# Mutating a nanobody against a Desulfobacterales STAS domain-containing protein

Target, the STAS domain-containing protein (possibly one domain of it): MEISVLQEKDTVYFVVGGDIDERGADMLTNQFRELTVKAAVTNLILDFKSVAYIGSSGIGAIILFYKKLAQSGGSISIRNVSKEIYDLLSDLDINKIIRIYSA

Starting nanobody: QVQLVESGGGLVQAGGSLRLSCAASGFTVSKASMRWYRQAPGKEREWVAAIYSSRGSTYYADSVKGRFTISRDNAKNTVYLQMNSLKPEDTAVYYCNVLLKVEKYVFEDYWGQGTQVTVSA

Backbone model:
């Protein structure tokens, strides 16, 4: 799994390239910590165009980001989600706290 | 507690069919996101198929689309993978998986022991 970081004004994009297994979740969490040490993040967007799998560790990381950003008035959303991943996240009620946009 | 037991694997000639079963206990299959994965020797585990609770929607990896069908029998609390037109490339250990919400915002993965599928030329 690879993570590309793009920033436009107050918005940071994590472009995720690969599966979000336990290692992928650790990489995402480390990237998030690095980002928040350097600056206050207002909006985080996760781009899932290349994501075919997410496990419990990946979902746990997303929830952590949601909670941390909410404490500072920021937000998180997920974009370019495949229909399979969209239905998975909807079944887990993630769509009720995080905006999720299909591809 | 939560348990997944795969069965139905075996040796089959190319072009043949097999039906895998995943018997679940400790949770209700119709209310869960059930998935099949496979792992061939020397390769990473790959997703094969999924069936989701709310709509009964089914999804397939491109490599198996049109040949494999995932289904469930809610009365037996069991998920199936019907595999048709099998190829030697389908040779792998097949695993059943469930991703459960165990608390508000707490999730856990559960895996079965796997069942071997071998497709000979």
């Amino acid at each position: 799994m690879e993570i590309s970081v793009l920033q436009e004004k107050d918005t940071v994009y994590f472009v995720v390239g690969g599966d979000i297994d336990e290692r992928g979740a650790d990489m995402l969490t480390n990237q998030f910590r690095e980002l928040t040490v350097k600056a206050a993040v207002t909006n985080l967007i996760l781009d899932f165009k290349s994501v075919a799998y997410i496990g419990s560790s990946g979902i746990g990381a997303i929830i952590l980001f949601y909670k941390k950003l909410a404490q500072s008035g920021g937000s998180i959303s997920i974009r370019n989600v495949s229909k399979e991943i969209y239905d998975l996240l909807s079944d887990l009620d993630i769509n009720k706290i995080i905006r999720i946009y299909s591809a | 507690q939560v348990q997944l037991v795969e069965s139905g694997g075996g040796l089959v000639q190319a072009g043949g069919s097999l039906r895998l079963s995943c018997a679940a206990s400790g949770f209700t299959v119709s209310k869960a996101s059930m998935r099949w994965y496979r792992q061939a020797p020397g390769k990473e585990r790959e997703w094969v198929a999924a069936i989701y609770s709310s709509r009964g929607s089914t999804y397939y990896a491109d490599s198996v689309k049109g040949r494999f069908t995932i289904s469930r029998d809610n009365a037996k609390n069991t998920v199936y993978l019907q595999m048709n037109s099998l190829k030697p490339e389908d040779t792998a250990v097949y695993y059943c998986n469930v991703l459960l919400k165990v608390e508000k915002y707490v999730f856990e993965d559960y895996w079965g022991q796997g069942t071997q599928v071998t497709v000979s030329a």

The nanobody starts against a largely helical surface. Its CDR3 covers the target's hydrophobic I59, I63, L88, L92 and I94, while CDR2 faces the target's acidic E84, D87 and D91. Numbering runs sequentially along each chain, without an antibody scheme.

All structures and binding effects here are computed, not measured, and may be mistaken. Each step mutates the reference, the best design so far.

## Step 1: S53V, E108S

With S53V and E108S, the binder is predicted to perform like the reference. In CDR2, valine trades serine's side-chain hydrogen bond to target D91 for packing and keeps the backbone bond, so the hydroxyl seems dispensable. Binder position 108 only grazes target S56 either way. Neither mutation is kept.

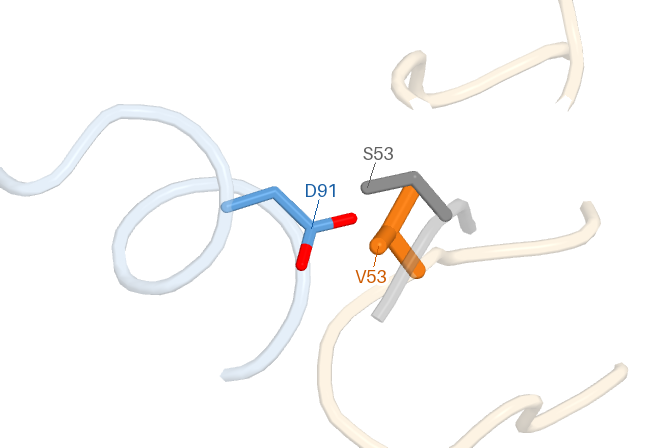
S53V beside target D91, with the old side chain gray, the new one orange and target residues blue. In every panel, a dashed line is a polar contact in that particular model; the description keeps to bonds found in a majority of the models.

## Step 2: L99E, D109E

After L99E and D109E, predicted affinity is far lower. In the reference's CDR3, L99 packs against target S56, I59, L88 and L92, and D109 hydrogen-bonds to target S56. The variant has no reliable pose. Burying a charge in a greasy patch is a plausible cause, though the longer acid at 109 may contribute. Both are dropped.

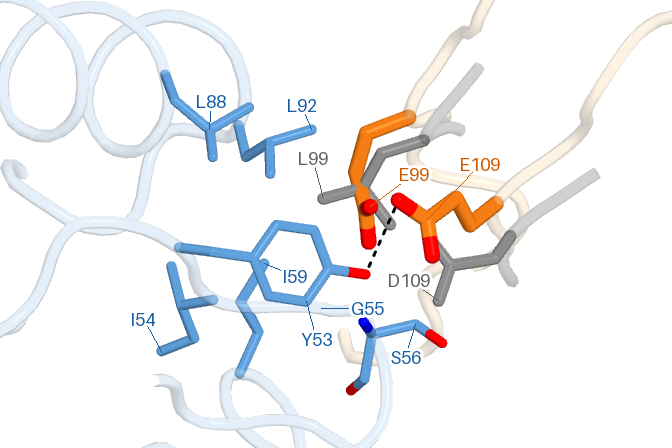
L99E and D109E near target S56, I59, L88 and L92.

## Step 3: S53Y, L99Q

With S53Y and L99Q in place, predicted binding falls. The tyrosine packs on target D91, much as valine does. Glutamine gains a hydrogen bond to target S56 but loses leucine's contacts with target I59 and L88, probably a poor exchange on a hydrophobic surface. The reference stands.

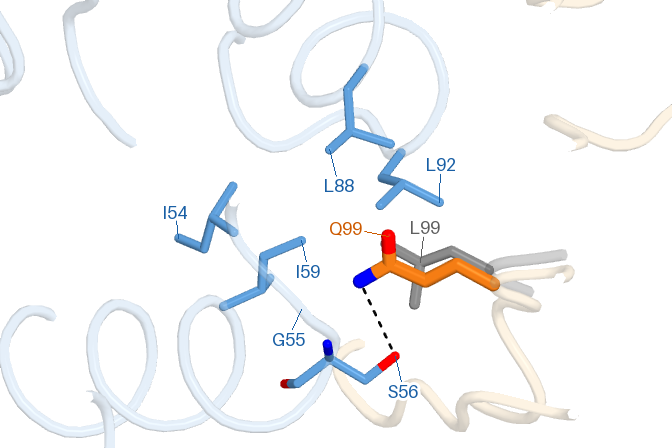
L99Q near target S56, I59, L88 and L92.

## Step 4: R55N, L99F

With R55N and L99F, the modelled binder holds the target about as firmly. Phenylalanine keeps leucine's partners and adds target G55. Asparagine gives up CDR2's salt bridge to target D87, while binder R35 gains one to target E84. Gains and losses may cancel, and neither mutation is kept.

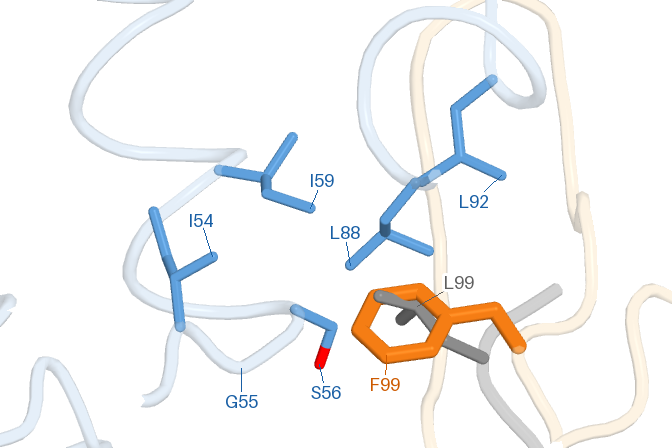
L99F near target G55, S56, I59, L88 and L92.

## Step 5: R55G, F107Y

Carrying R55G and F107Y, the binder is predicted to outperform the reference. In CDR3, tyrosine retains phenylalanine's packing on target I59, L92 and I94, exchanges target S56 for I63, and hydrogen-bonds to the target's L92 backbone. That added bond may help, but glycine could also ease CDR2's shape, despite losing the salt bridge to target D87. This becomes the reference.

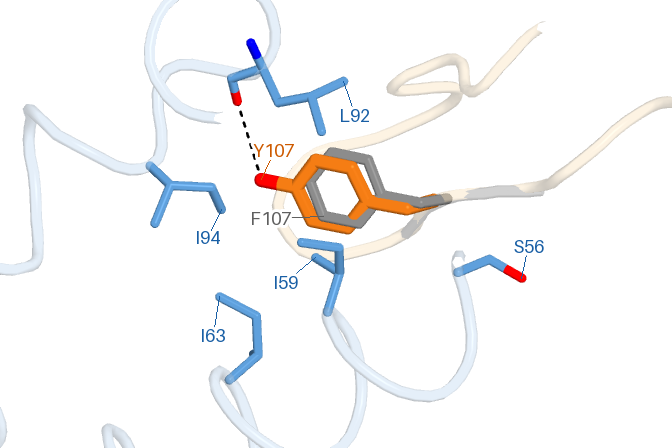
F107Y among target I59, I63, L92 and I94.

## Step 6: R35W, K101R, V106T

After R35W, K101R and V106T, predicted affinity is higher. The pose shifts. In CDR1, arginine's packing on target Y53 and bond to the target's I54 backbone give way to tryptophan, which hydrogen-bonds to target Y53 and lies against target G55 and S56. A flat ring plausibly suits these small residues.

Binder R101 keeps the salt bridge to target D93 and adds packing, while position 106 still has no steady contact. Framework Y37 leaves target Y53 for E22 and S56. The credit cannot be divided, and all three mutations carry forward.

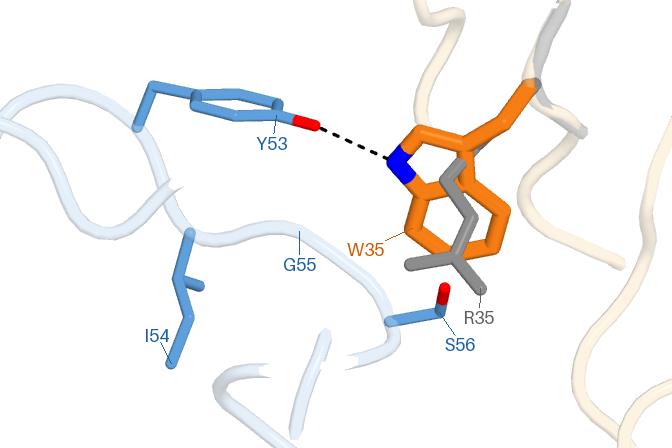
R35W near target Y53, I54, G55 and S56, with the old binder laid onto the new pose.

## Step 7: Y52W, L99F

With Y52W and L99F in place, predicted binding falls sharply. Binder Y52 normally packs on target Y53, E84 and L88 and hydrogen-bonds to the target's I54 backbone, while L99 touches target I59. No dependable pose emerges. L99F is tolerated in step 4, so suspicion falls on tryptophan, although the pose has since moved. Both are discarded.

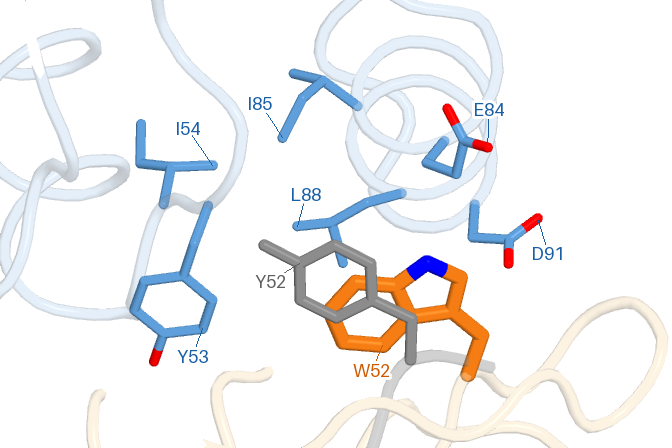
Y52W near target Y53, I54, E84 and L88.

## Step 8: S33P, S53P

With S33P and S53P, the modelled binder holds the target more firmly. In CDR1, S33 only brushes target L88, whereas proline packs on target L88 and L92. In CDR2, the other proline replaces a hydrogen bond to target D91 with packing on target L88 and D91. The compact rings probably suit these leucines and may stiffen both loops. The pair enters the reference.

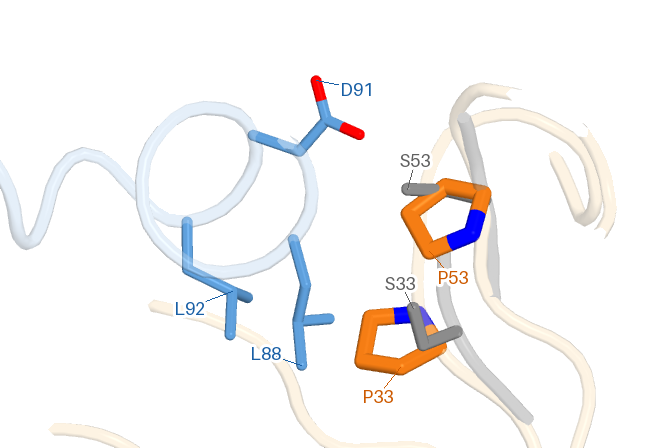
S33P and S53P beside target L88, D91 and L92.

## Step 9: P33I

Given P33I, the binder is predicted to underperform the reference by a wide margin. Proline's fit against target L88 and L92 gives way to an uncertain pose. Isoleucine is hydrophobic too, so compactness or backbone shape seems to matter. Proline stays.

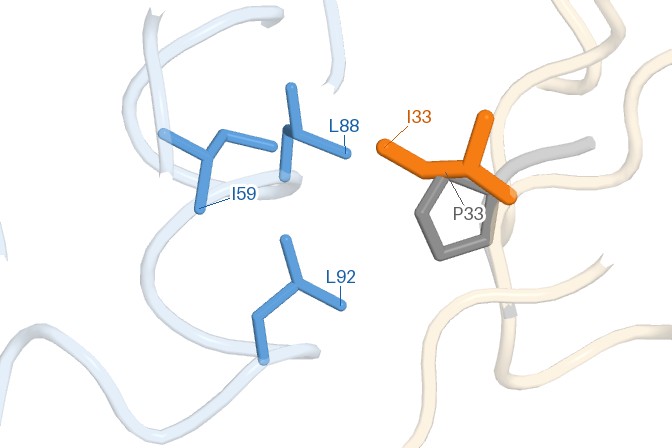
P33I near target I59, L88 and L92.

## Step 10: Y52W, S54Y, L99F

After Y52W, S54Y and L99F, predicted affinity is much lower. Besides repeating step 7's pair, this replaces a small CDR2 serine that hydrogen-bonds to target D91 through both backbone and side chain. The larger rings may crowd the interface, but with no trustworthy pose, S54Y cannot be judged separately. None is kept.

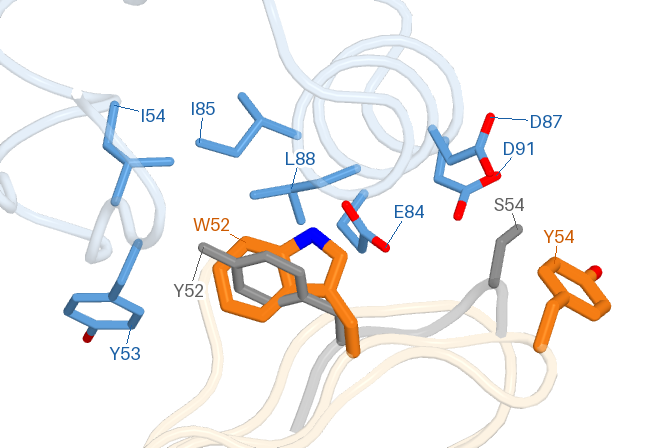
Y52W and S54Y near target Y53, E84, D87, L88 and D91, with the variant laid onto the earlier design's pose.

## Step 11: Y59D, K104I, D109S

With Y59D, K104I and D109S in place, predicted binding drops steeply. Aspartate loses CDR2 Y59's packing on target Y53, and binder A50 and Y52 lose that ring too, although W35 gains it. Serine gives up D109's hydrogen bond to target S56, and isoleucine merely grazes target I97. Disrupted packing around target Y53 is a likely cause. The reference is unchanged.

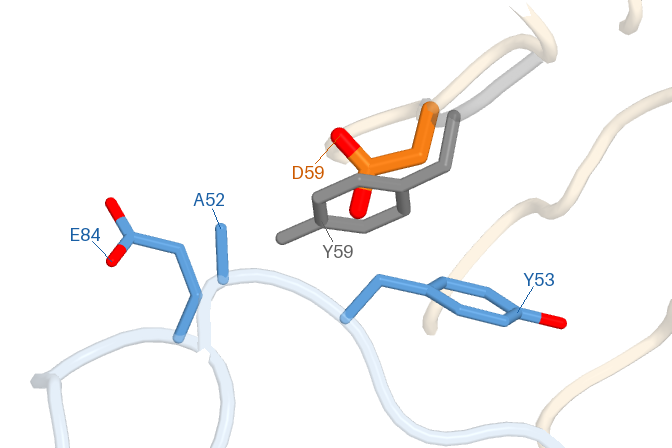
Y59D near target A52, Y53 and E84.

## Step 12: Y52V, N97H

With Y52V and N97H, the modelled binder holds the target far less firmly. Valine retains only target L88, losing tyrosine's packing on target Y53 and E84 and its bond to the target's I54 backbone. In CDR3, histidine gains a hydrogen bond to target S56, but binder R101 ends up near the like-charged target K96. Valine is probably too short for this position. Both mutations are dropped.

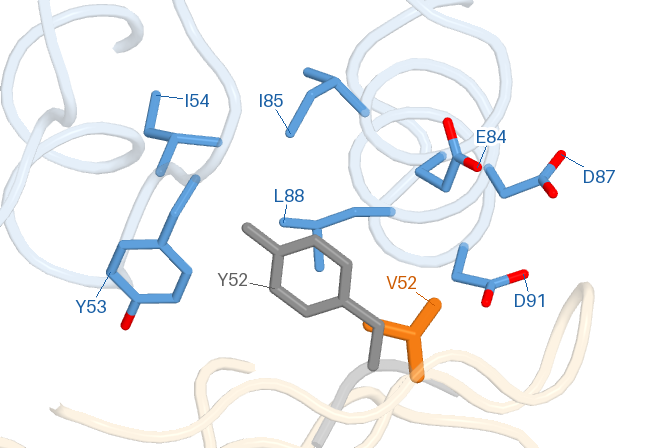
Y52V near target Y53, I54, E84 and L88.

## Step 13: P33S, R101K, Y107F

With P33S, R101K and Y107F, the binder is predicted to do far worse than the reference. These reversions remove the proline against target L88 and L92, the arginine on target D93 and the hydroxyl that bonds to the target's L92 backbone. No reliable pose remains. All three residues work in the starting design, so their effect seems to depend on the mutations since added. The reference stands.

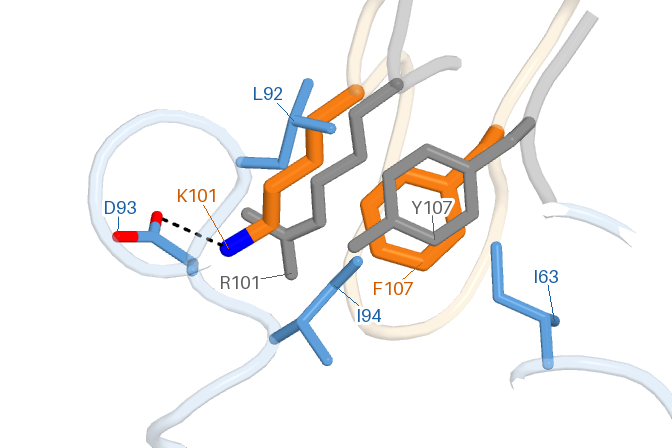
Y107F and R101K near target I63, L92, D93 and I94.

## Step 14: R101K, Y107I

After R101K and Y107I, predicted affinity is about the same. Lysine keeps the salt bridge to target D93 and adds a bond to the target's D91 backbone. Isoleucine packs on target I63, L92 and I94 without tyrosine's hydrogen bond. Positive charge at 101 and hydrophobic bulk at 107 appear sufficient, which points toward P33S as the problem in step 13. Neither mutation is adopted.

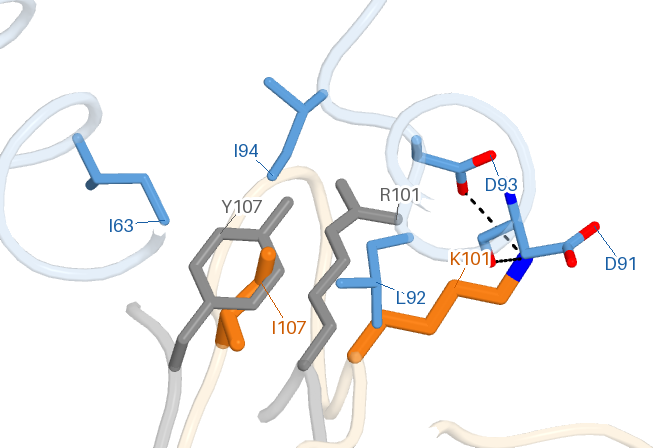
Y107I and R101K near target I63, D91, L92, D93 and I94.

## Step 15: P33Q

With P33Q in place, predicted binding falls a long way, and the pose becomes uncertain. A flexible, polar side chain replaces the ring against target L88 and L92. Together with P33I, this suggests that the site needs proline's particular shape in this design. Proline is retained.

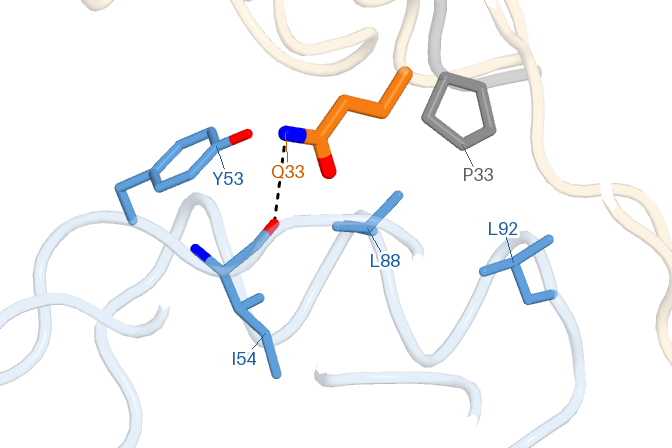
P33Q near target Y53, I54, L88 and L92.

## Step 16: Y105H

With Y105H, the modelled binder holds the target less firmly. In CDR3, Y105 packs on target Y66 and I97 and bonds to target K67 through its backbone. Histidine loses target I97, keeps the others and adds a hydrogen bond to target Y66. Elsewhere, binder Y37 replaces D109 in bonding to target S56. These exchanges do not clearly explain the decline. The mutation is dropped.

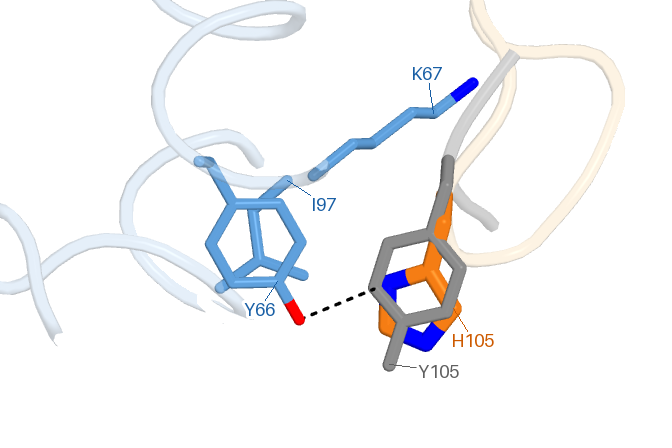
Y105H beside target Y66, K67 and I97.

## Step 17: Y52W

Carrying Y52W alone, the binder is predicted to underperform the reference badly, again without a dependable pose. This mutation could therefore account for steps 7 and 10 by itself. Tryptophan lacks the hydroxyl that likely reaches the target's I54 backbone, and it may be too wide to sit among target Y53, E84 and L88. Tyrosine stays.

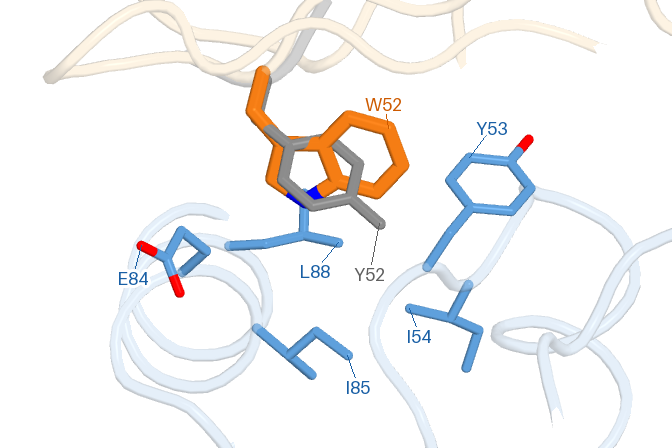
Y52W near target Y53, I54, E84 and L88, with the variant laid onto the earlier design's pose.

## Step 18: P33I, W35R

After P33I and W35R, predicted affinity is far lower. Isoleucine does reach target L88 and L92, but the pose shifts. Arginine packs on target Y53 without tryptophan's contacts to target G55 and S56, and binder Y37 swings from target E22 back to Y53. P33I is already costly alone, so arginine's share is unclear. Neither is kept.

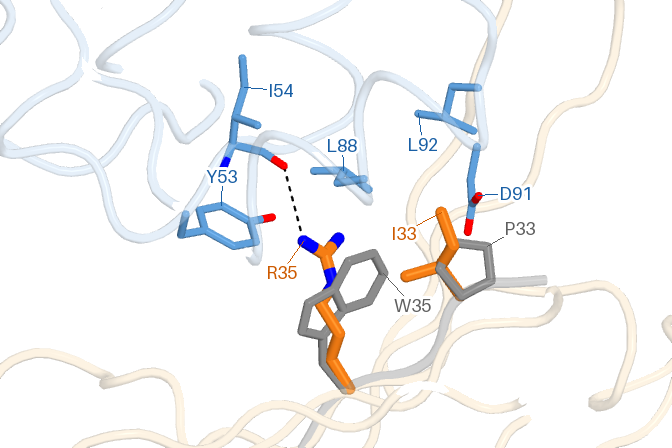
W35R and P33I near target Y53, I54, L88 and L92, with the old binder laid onto the new pose.

## Step 19: Y105E

With Y105E in place, predicted binding rises. Glutamate packs on and hydrogen-bonds to target Y66, keeps the backbone bond to target K67 and loses target I97. Binder D109 also loses its bond to target S56. Histidine makes the same contacts at 105 yet fares worse, so contacts alone do not explain the gain. The negative charge may suit nearby target K67, though no salt bridge appears. The mutation is kept.

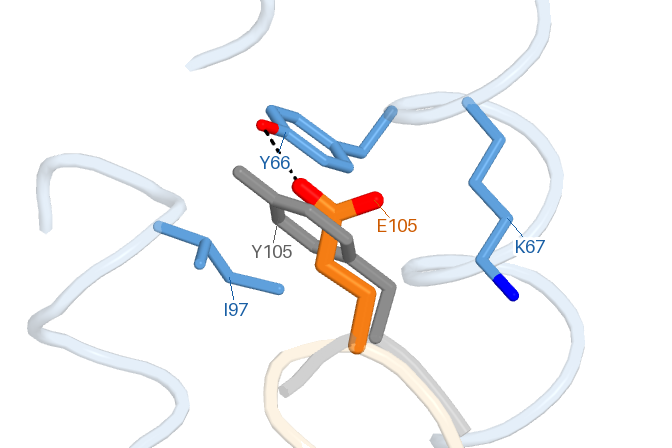
Y105E beside target Y66, K67 and I97.

## The final design

The best design comes from step 19 and carries S33P, R35W, S53P, R55G, K101R, Y105E, V106T and F107Y. It is predicted to bind far better than the starting nanobody, with a confidently modelled interface.

Final nanobody: QVQLVESGGGLVQAGGSLRLSCAASGFTVSKAPMWWYRQAPGKEREWVAAIYPSGGSTYYADSVKGRFTISRDNAKNTVYLQMNSLKPEDTAVYYCNVLLRVEKETYEDYWGQGTQVTVSA

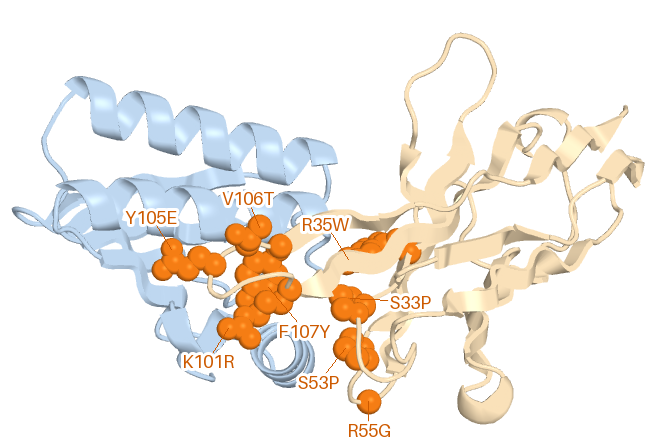
The whole final complex, with the target pale blue, the binder pale orange and side chains that differ from the start as orange spheres.

## What this target wants

The predictions favor close-fitting nonpolar side chains on the target's hydrophobic patch: prolines at binder 33 and 53 against target L88, leucine at 99 on target I59, and tyrosine or isoleucine at 107 against target I63, L92 and I94.

Around the target's Y53–G55 loop, they favor aromatics that both pack and hydrogen-bond. Binder Y52 is especially sensitive, and it is joined by W35, W47 and Y59, with Y37 reaching target E22.

At the polar edges, the favored residues are serine at binder 54 for target D91, arginine or lysine at 101 for target D93, and glutamate at 105 beside target Y66 and K67. Salt bridging to target D87 appears dispensable.

The predictions argue against replacing binder P33 in this design, swapping Y52 for tryptophan or valine, and placing histidine at 105. Less certainly, since they are tested only alongside other mutations, polar residues at 99 and aspartate at 59 are also disfavored.